Engineer: The target is a glycosyltransferase family 4 protein from Neisseria, possibly just one domain of it: MELKIDIATNNFKHGGGTESYTLDLVKGLNRQNITPTVYATKFDHGIPEYAMIEPRLIDQRRTPKKLRSFLFSSRLAQTRKNSAAKLVACHHADYADLLICGGTHLGYLHHMAQKPNLLDRLAIRRNRSNYATAKSIMAHSHMMQHELVGLYGVPPERIQVAPPPAPVRTLRSTPTRTTRRWSQ

The starting design is a 72-residue minibinder: SEEKEARLKALRKELKNMKKDLKFFQRYYQKKMDEGPDSDENKLDIAVLEIQIGEMKEFIAAQKAEIAAVAA

Predicted starting complex, target first:
Amino acid sequence: MELKIDIATNNFKHGGGTESYTLDLVKGLNRQNITPTVYATKFDHGIPEYAMIEPRLIDQRRTPKKLRSFLFSSRLAQTRKNSAAKLVACHHADYADLLICGGTHLGYLHHMAQKPNLLDRLAIRRNRSNYATAKSIMAHSHMMQHELVGLYGVPPERIQVAPPPAPVRTLRSTPTRTTRRWSQ
Amino acid sequence: SEEKEARLKALRKELKNMKKDLKFFQRYYQKKMDEGPDSDENKLDIAVLEIQIGEMKEFIAAQKAEIAAVAA
Repeated sequence: MELKIDIATNNFKHGGGTESYTLDLVKGLNRQNITPTVYATKFDHGIPEYAMIEPRLIDQRRTPKKLRSFLFSSRLAQTRKNSAAKLVACHHADYADLLICGGTHLGYLHHMAQKPNLLDRLAIRRNRSNYATAKSIMAHSHMMQHELVGLYGVPPERIQVAPPPAPVRTLRSTPTRTTRRWSQ
Repeated sequence: SEEKEARLKALRKELKNMKKDLKFFQRYYQKKMDEGPDSDENKLDIAVLEIQIGEMKEFIAAQKAEIAAVAA
């Protein structure tokens, strides 16, 4: 059985931590002869990684910026309604097979000593839903694990603290020294 | 006291901003309803917006109650 991977992200481009993680994941899957379907609100067609994916636009250009993050998960679900692929979410999505956590909204507010405004409170509730419905969560640090457990009540057994993506498990051949195992 | 008045000013300013955000979400919700509530695309947006607007109203109600409690 062929492993099929869907990746959800906001922007598919060179950028900060989330963008870089997504691009590294795509490159790792490509080395394993997997072409992921990437769902994103924007694609930079000029980067090499664009050739490594099947792009699916979640078009939010007609959606006001304040609303985009709150509608992304449902629009993703609609666009994916006929997909049987495993979902790796690098952006706000419910029911991911693997949710990538690079930080929490509530943790950010605590570090900046900021009181949450209304949209922050909605974002925290959205994130609780994302975390509660994910099969597995990958936290990039122990600090992020502590935020998930302490601030959001996520059971520790659903959290893996791991560096950048591991190789895909479905490859049966002896791994090369560049192949890494994907943890779940 | 001076502390009480500063807290009330901050709470009331926040409530004003919360009402602006609620109105913005409600206008977009109405736009989707006007475009056609039964289309597959709009159905999901409308359902999500109804939940979010309800949650915003809960937070606004709690903010009003906090202001009333501090003012008493």

What does the site look like?

Analyst: It is a hydrophobic patch made of target Leu67, Phe70, Leu71, Leu118, Leu119 and Leu122, bordered by positive residues including Lys66, Arg75, Arg121 and Arg125. The binder lays two helices across it. All structures and substitution effects here come from computational prediction, not measurement.

Engineer: What happens with Asp21Val/Tyr28Leu, in the binder's first helix?

Analyst: Computed binding goes down sharply, so the start remains the current lead. In it, Asp21 forms a salt bridge with target Lys66 and rests against Leu119, while Tyr28 covers target Pro64 and Leu67 and hydrogen-bonds to Arg75. Valine and leucine cannot make those polar links, but the candidate has no reliable placement, and the two effects cannot be separated.

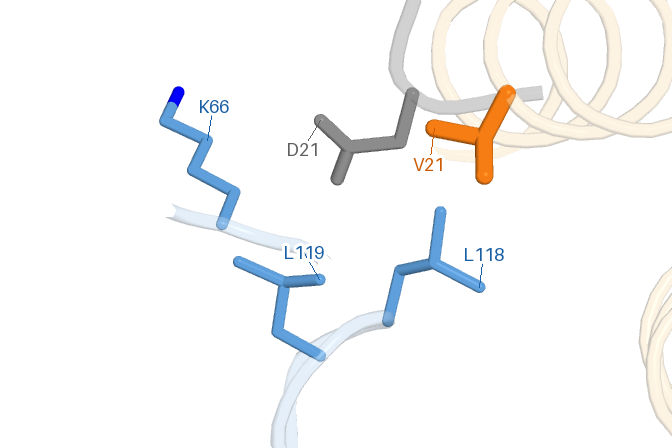
Asp21Val is shown with target Lys66, Leu118 and Leu119, with the old side chain gray, the new one orange and target residues blue. Throughout, dashed lines are the polar contacts of just the one model drawn; some don't hold up in repeat predictions, and the text doesn't count them.

Engineer: And Lys32Leu, further along that helix?

Analyst: It is predicted to boost binding and becomes the current lead. Lys32 puts a positive charge near target Arg75. Leucine makes no lasting target contact, so the benefit probably comes from removing repulsion. Nearby, binder Glu35 gains a salt bridge to target Arg62, and binder Tyr28 trades its Arg75 hydrogen bond for contact with target Leu71.

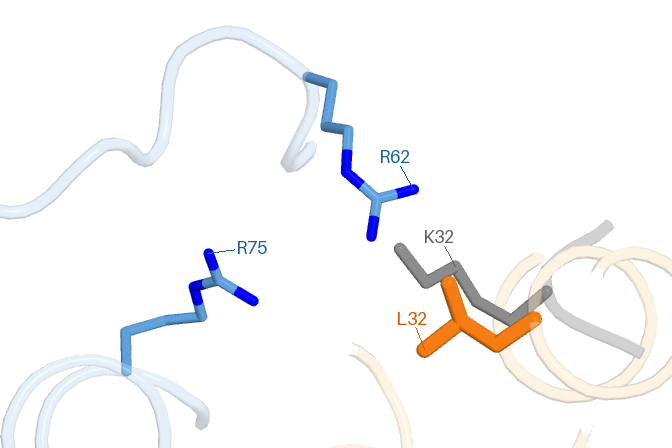
Lys32Leu is shown with target Arg62 and Arg75.

Engineer: How does Tyr28Ile fare?

Analyst: It is predicted to be harmful, so tyrosine stays. Isoleucine still meets target Pro64 and Leu67 but no longer reaches Leu71, and binder Asp45 loses a hydrogen bond to target Ser74. The long aromatic side chain seems to span this surface better than a short, branched one.

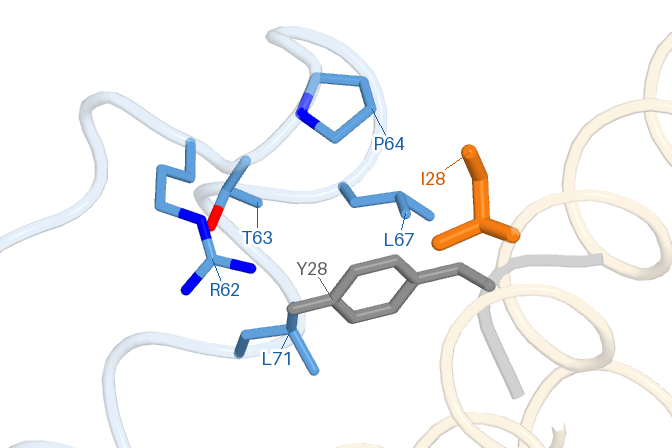
Tyr28Ile is shown with target Pro64, Leu67 and Leu71.

Engineer: What about Asp45Val, in the second helix?

Analyst: Computed binding goes down, and the current lead stands. Asp45 touches target Leu71, hydrogen-bonds to Ser74 and pairs with the charge of Arg75. Valine keeps only the Leu71 contact, which suggests that the polar links are what make aspartate useful here.

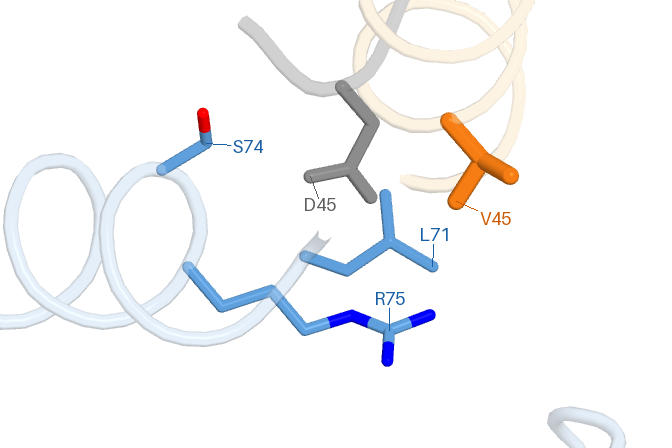
Asp45Val is shown with target Leu71, Ser74 and Arg75.

Engineer: What does Met18Val/Leu44Glu do?

Analyst: The pair is predicted to be strongly deleterious and is dropped. In the current lead, Met18 on the first helix lies against target Leu118, and Leu44 on the second against target Ala77 and Gln78. Valine has less reach and glutamate puts a charge at a packing position. Either could matter, but this candidate's modelled complex is too uncertain to tell.

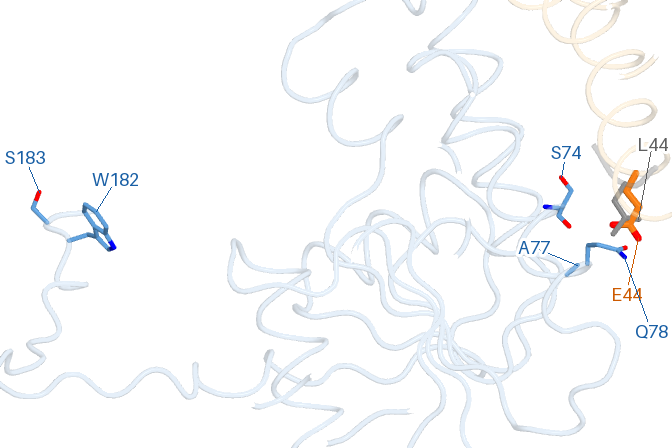
Leu44Glu is shown with target Ser74, Ala77 and Gln78.

Engineer: And Phe25Leu/Glu41Trp?

Analyst: That candidate is predicted to diminish binding greatly, so neither substitution is kept. Phe25 sits among target Leu67, Phe70, Leu119 and Leu122, while Glu41, in the binder's loop, forms salt bridges with target Arg62 and Arg75. A central ring and a complementary charge disappear together, and there is no dependable binding arrangement left to inspect.

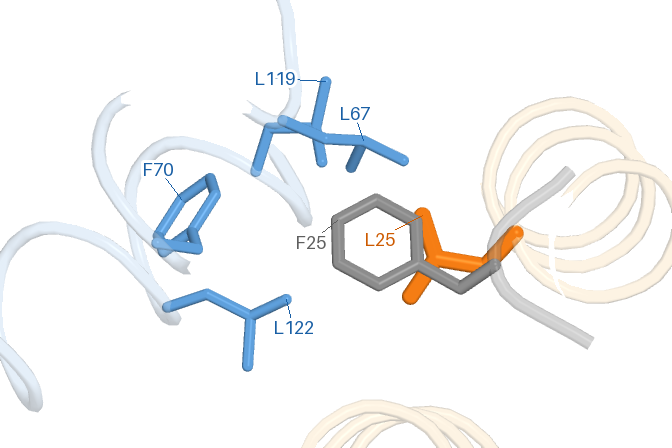
Phe25Leu is shown with target Leu67, Phe70, Leu119 and Leu122.

Engineer: How about Phe24Leu/Glu41Lys?

Analyst: Computed binding goes up, and both join Lys32Leu in the current lead. Leu24 keeps phenylalanine's contacts with target Pro64, Lys66 and Leu67. Lys41 gives up both of glutamate's salt bridges and only grazes target Gln78, so the direct contacts do not explain the gain. Adjustments elsewhere may contribute: binder Tyr28 now meets target Thr63 and regains its hydrogen bond to Arg75. Neither substitution can be credited alone.

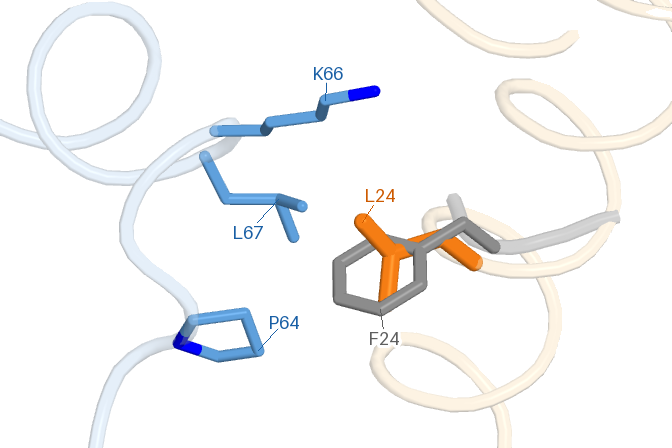
Phe24Leu is shown with target Pro64, Lys66 and Leu67.

Engineer: What comes of Tyr28Ile/Glu55Phe?

Analyst: It is predicted to be very harmful, and the current lead is unchanged. Tyr28 by now touches target Thr63, Pro64, Leu67, Leu71 and Arg75. Glu55, on the second helix, lies against target Leu122 and forms a salt bridge with Arg125, which phenylalanine cannot do. The candidate cannot be placed with confidence. Tyr28Ile is unfavorable alone in an earlier background, so Glu55Phe need not account for the whole loss.

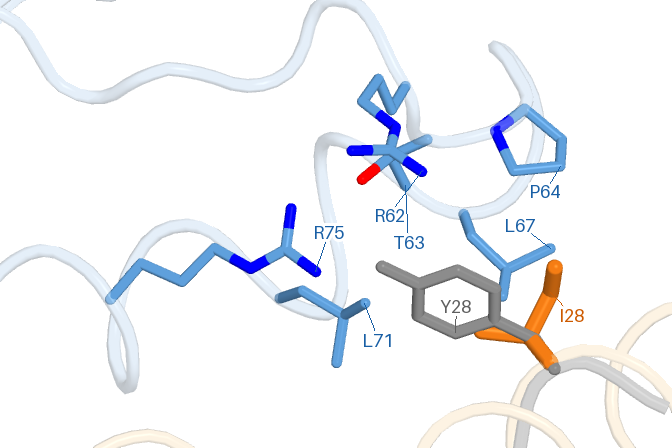
Tyr28Ile is shown with target Thr63, Pro64, Leu67, Leu71 and Arg75.

Engineer: And Asp45Ile/Phe59Glu?

Analyst: Computed binding falls steeply, and the pair is set aside. Isoleucine cannot reproduce Asp45's polar links to target Ser74 and Arg75. Phe59, on the second helix, rests against target Leu118, Arg121 and Arg125. Glutamate might seem to suit those arginines, but their side chains also offer packing surface that a ring can use. With no trustworthy structure for the candidate, both explanations remain inferences.

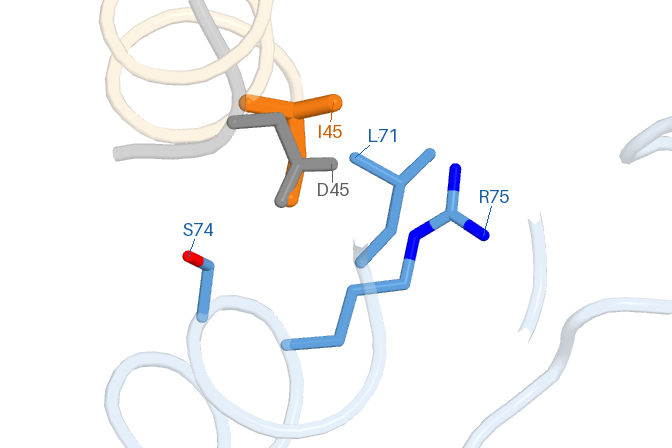
Asp45Ile is shown with target Leu71, Ser74 and Arg75.

Engineer: What does Phe25Leu do by itself?

Analyst: It is predicted to diminish binding severely, so phenylalanine stays. The binder shifts to a different position, where Leu25 meets target Pro164 instead of Leu67, Phe70, Leu119 and Leu122. Since leucine is also hydrophobic, the size and shape of the ring probably anchor the binder in that cluster.

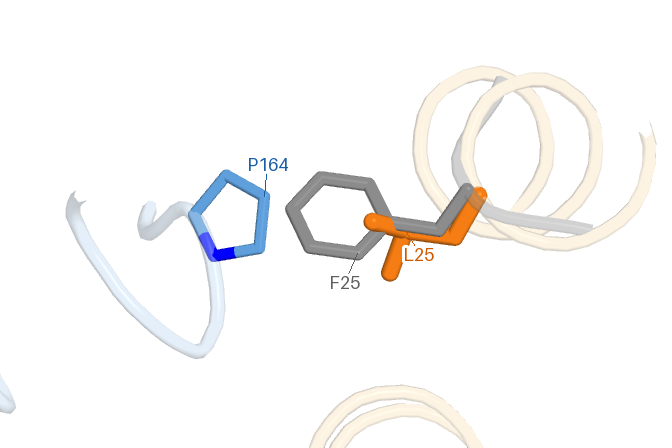
Phe25Leu is shown with target Pro164, with the old binder laid onto the new pose.

Engineer: How does Asp45His compare?

Analyst: It is predicted to be deleterious and is not kept. Histidine fits against target Ser74, Arg75 and Gln78 and hydrogen-bonds to them, but lacks the Arg75 salt bridge and the Leu71 contact. Binder Leu24 also loses touch with target Pro64. Taken with the valine and isoleucine candidates, this suggests that negative charge matters here and hydrogen bonds alone do not replace it.

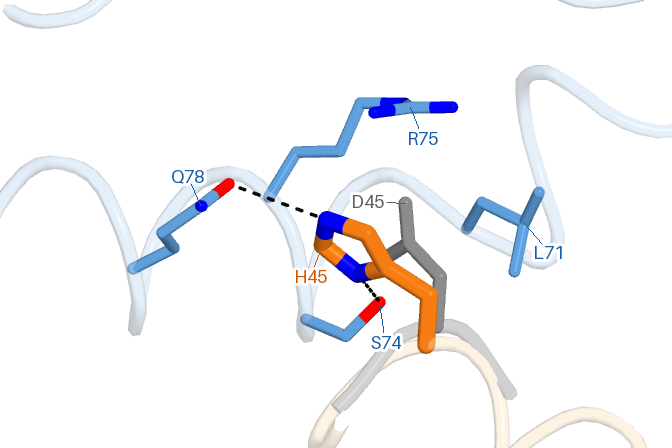
Asp45His is shown with target Leu71, Ser74, Arg75 and Gln78.

Engineer: What about Asp21Gln/Val48Lys?

Analyst: This pair is predicted to be beneficial and is carried into the current lead. Gln21 gives up the salt bridge to target Lys66 but touches Leu118 as well as Leu119. On the second helix, Val48 contacts target Trp182, whereas Lys48 lies along Leu71 and forms a salt bridge with Asp94. Lysine plausibly suits the spot because its hydrocarbon stem can cover the leucine while its tip reaches the acid, though its effect is not isolated.

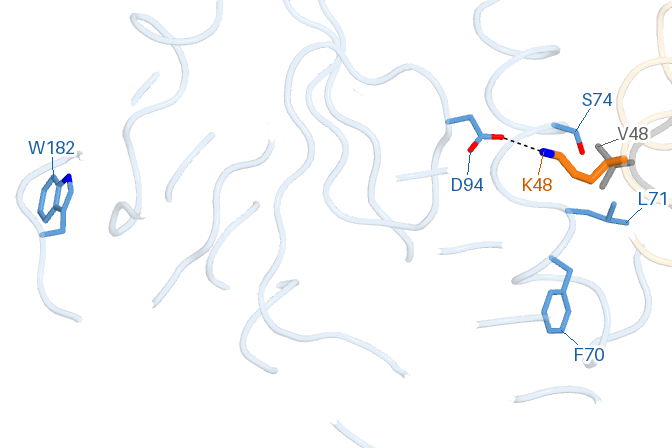
Val48Lys is shown with target Leu71, Asp94 and Trp182.

Engineer: And Gln21Asp/Leu24Ala?

Analyst: The combination is predicted to be neutral, so the current lead holds. Asp21 recovers the salt bridge to target Lys66 and loses Leu118. Ala24 only brushes target Leu67, where leucine sits against both Lys66 and Leu67. These positions may be tolerant, or the two effects may cancel.

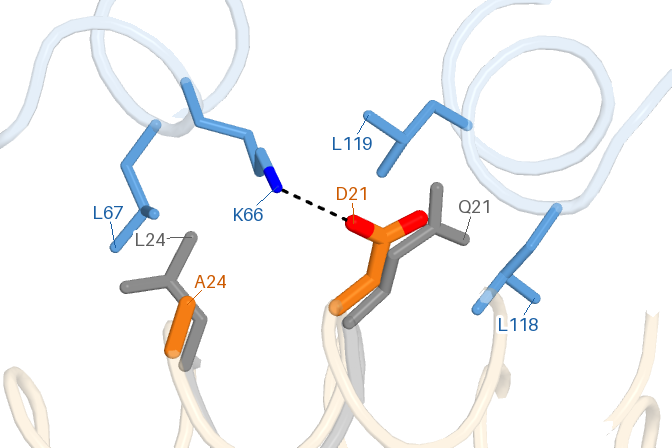
Gln21Asp/Leu24Ala is shown with target Lys66, Leu67, Leu118 and Leu119.

Engineer: What happens with Phe59Met?

Analyst: It is predicted to be harmless but no real improvement, so Phe59 stays. Methionine keeps the contacts with target Leu118, Arg121 and Arg125, although binder Glu14 loses its salt bridge to Arg121. A large nonpolar side chain appears sufficient here, with or without a ring.

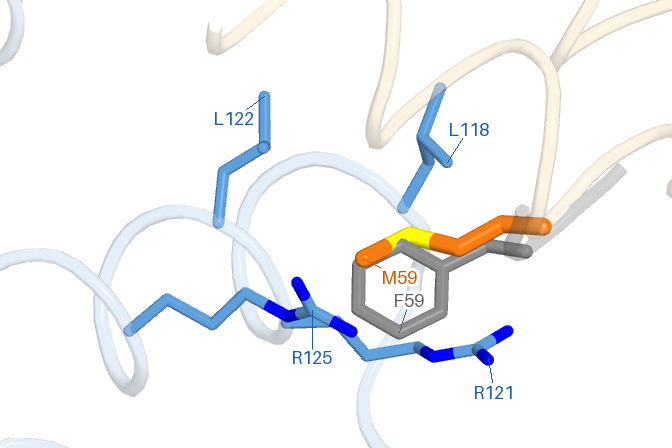
Phe59Met is shown with target Leu118, Arg121, Leu122 and Arg125.

Engineer: How does Lys31Tyr/Lys48Arg fare?

Analyst: Computed binding stays about level, and neither is adopted. Position 31, on the first helix, only skims target Arg62 with either side chain. Arg48 preserves the contact with target Leu71 and the salt bridge to Asp94, consistent with either long, positive residue serving there.

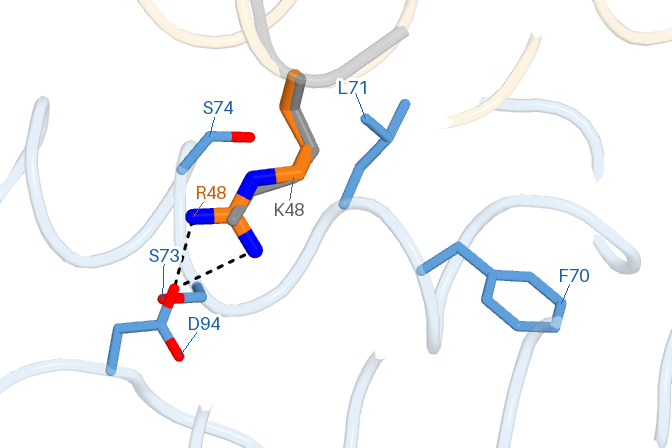
Lys48Arg is shown with target Phe70, Leu71 and Asp94.

Engineer: Which design is best overall?

Analyst: The one carrying Asp21Gln/Phe24Leu/Lys32Leu/Glu41Lys/Val48Lys, whose predicted binding is far better than the start's: SEEKEARLKALRKELKNMKKQLKLFQRYYQKLMDEGPDSDKNKLDIAKLEIQIGEMKEFIAAQKAEIAAVAA

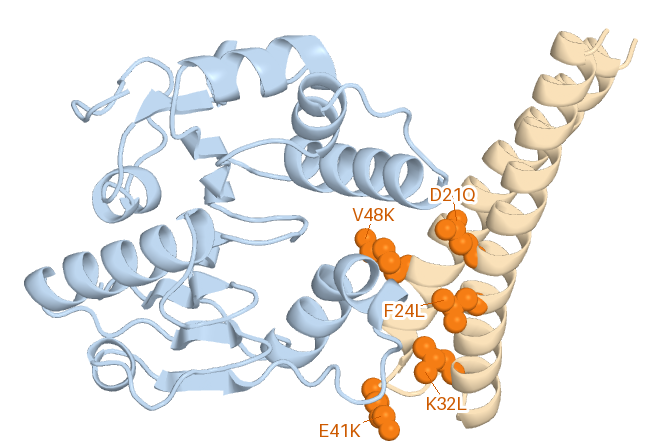
The final complex has the target in pale blue and the binder in pale orange, with side chains that differ from the start as orange spheres.

Engineer: So what does this target want from a binder?

Analyst: The predictions favor an aromatic core on the first helix, with Phe25 in the target's cluster of Leu67, Phe70, Leu119 and Leu122, and Tyr28 reaching from target Pro64 to Leu71. On the second helix they favor aspartate at 45 for target Ser74 and Arg75, and a large nonpolar residue at 59. Lysine or arginine at 48 appears to suit target Leu71 and Asp94. Binder Met18, Leu44 and Glu55 are prudent to keep, though the evidence comes only from paired substitutions, while positions 24 and 31 look more forgiving.

They disfavor smaller aliphatic residues at 25 and 28, loss of the acid at 45, and lysine at 32 beside target Arg75. Charge still has to be judged position by position, since the best design tolerates Lys41 near target Arg62.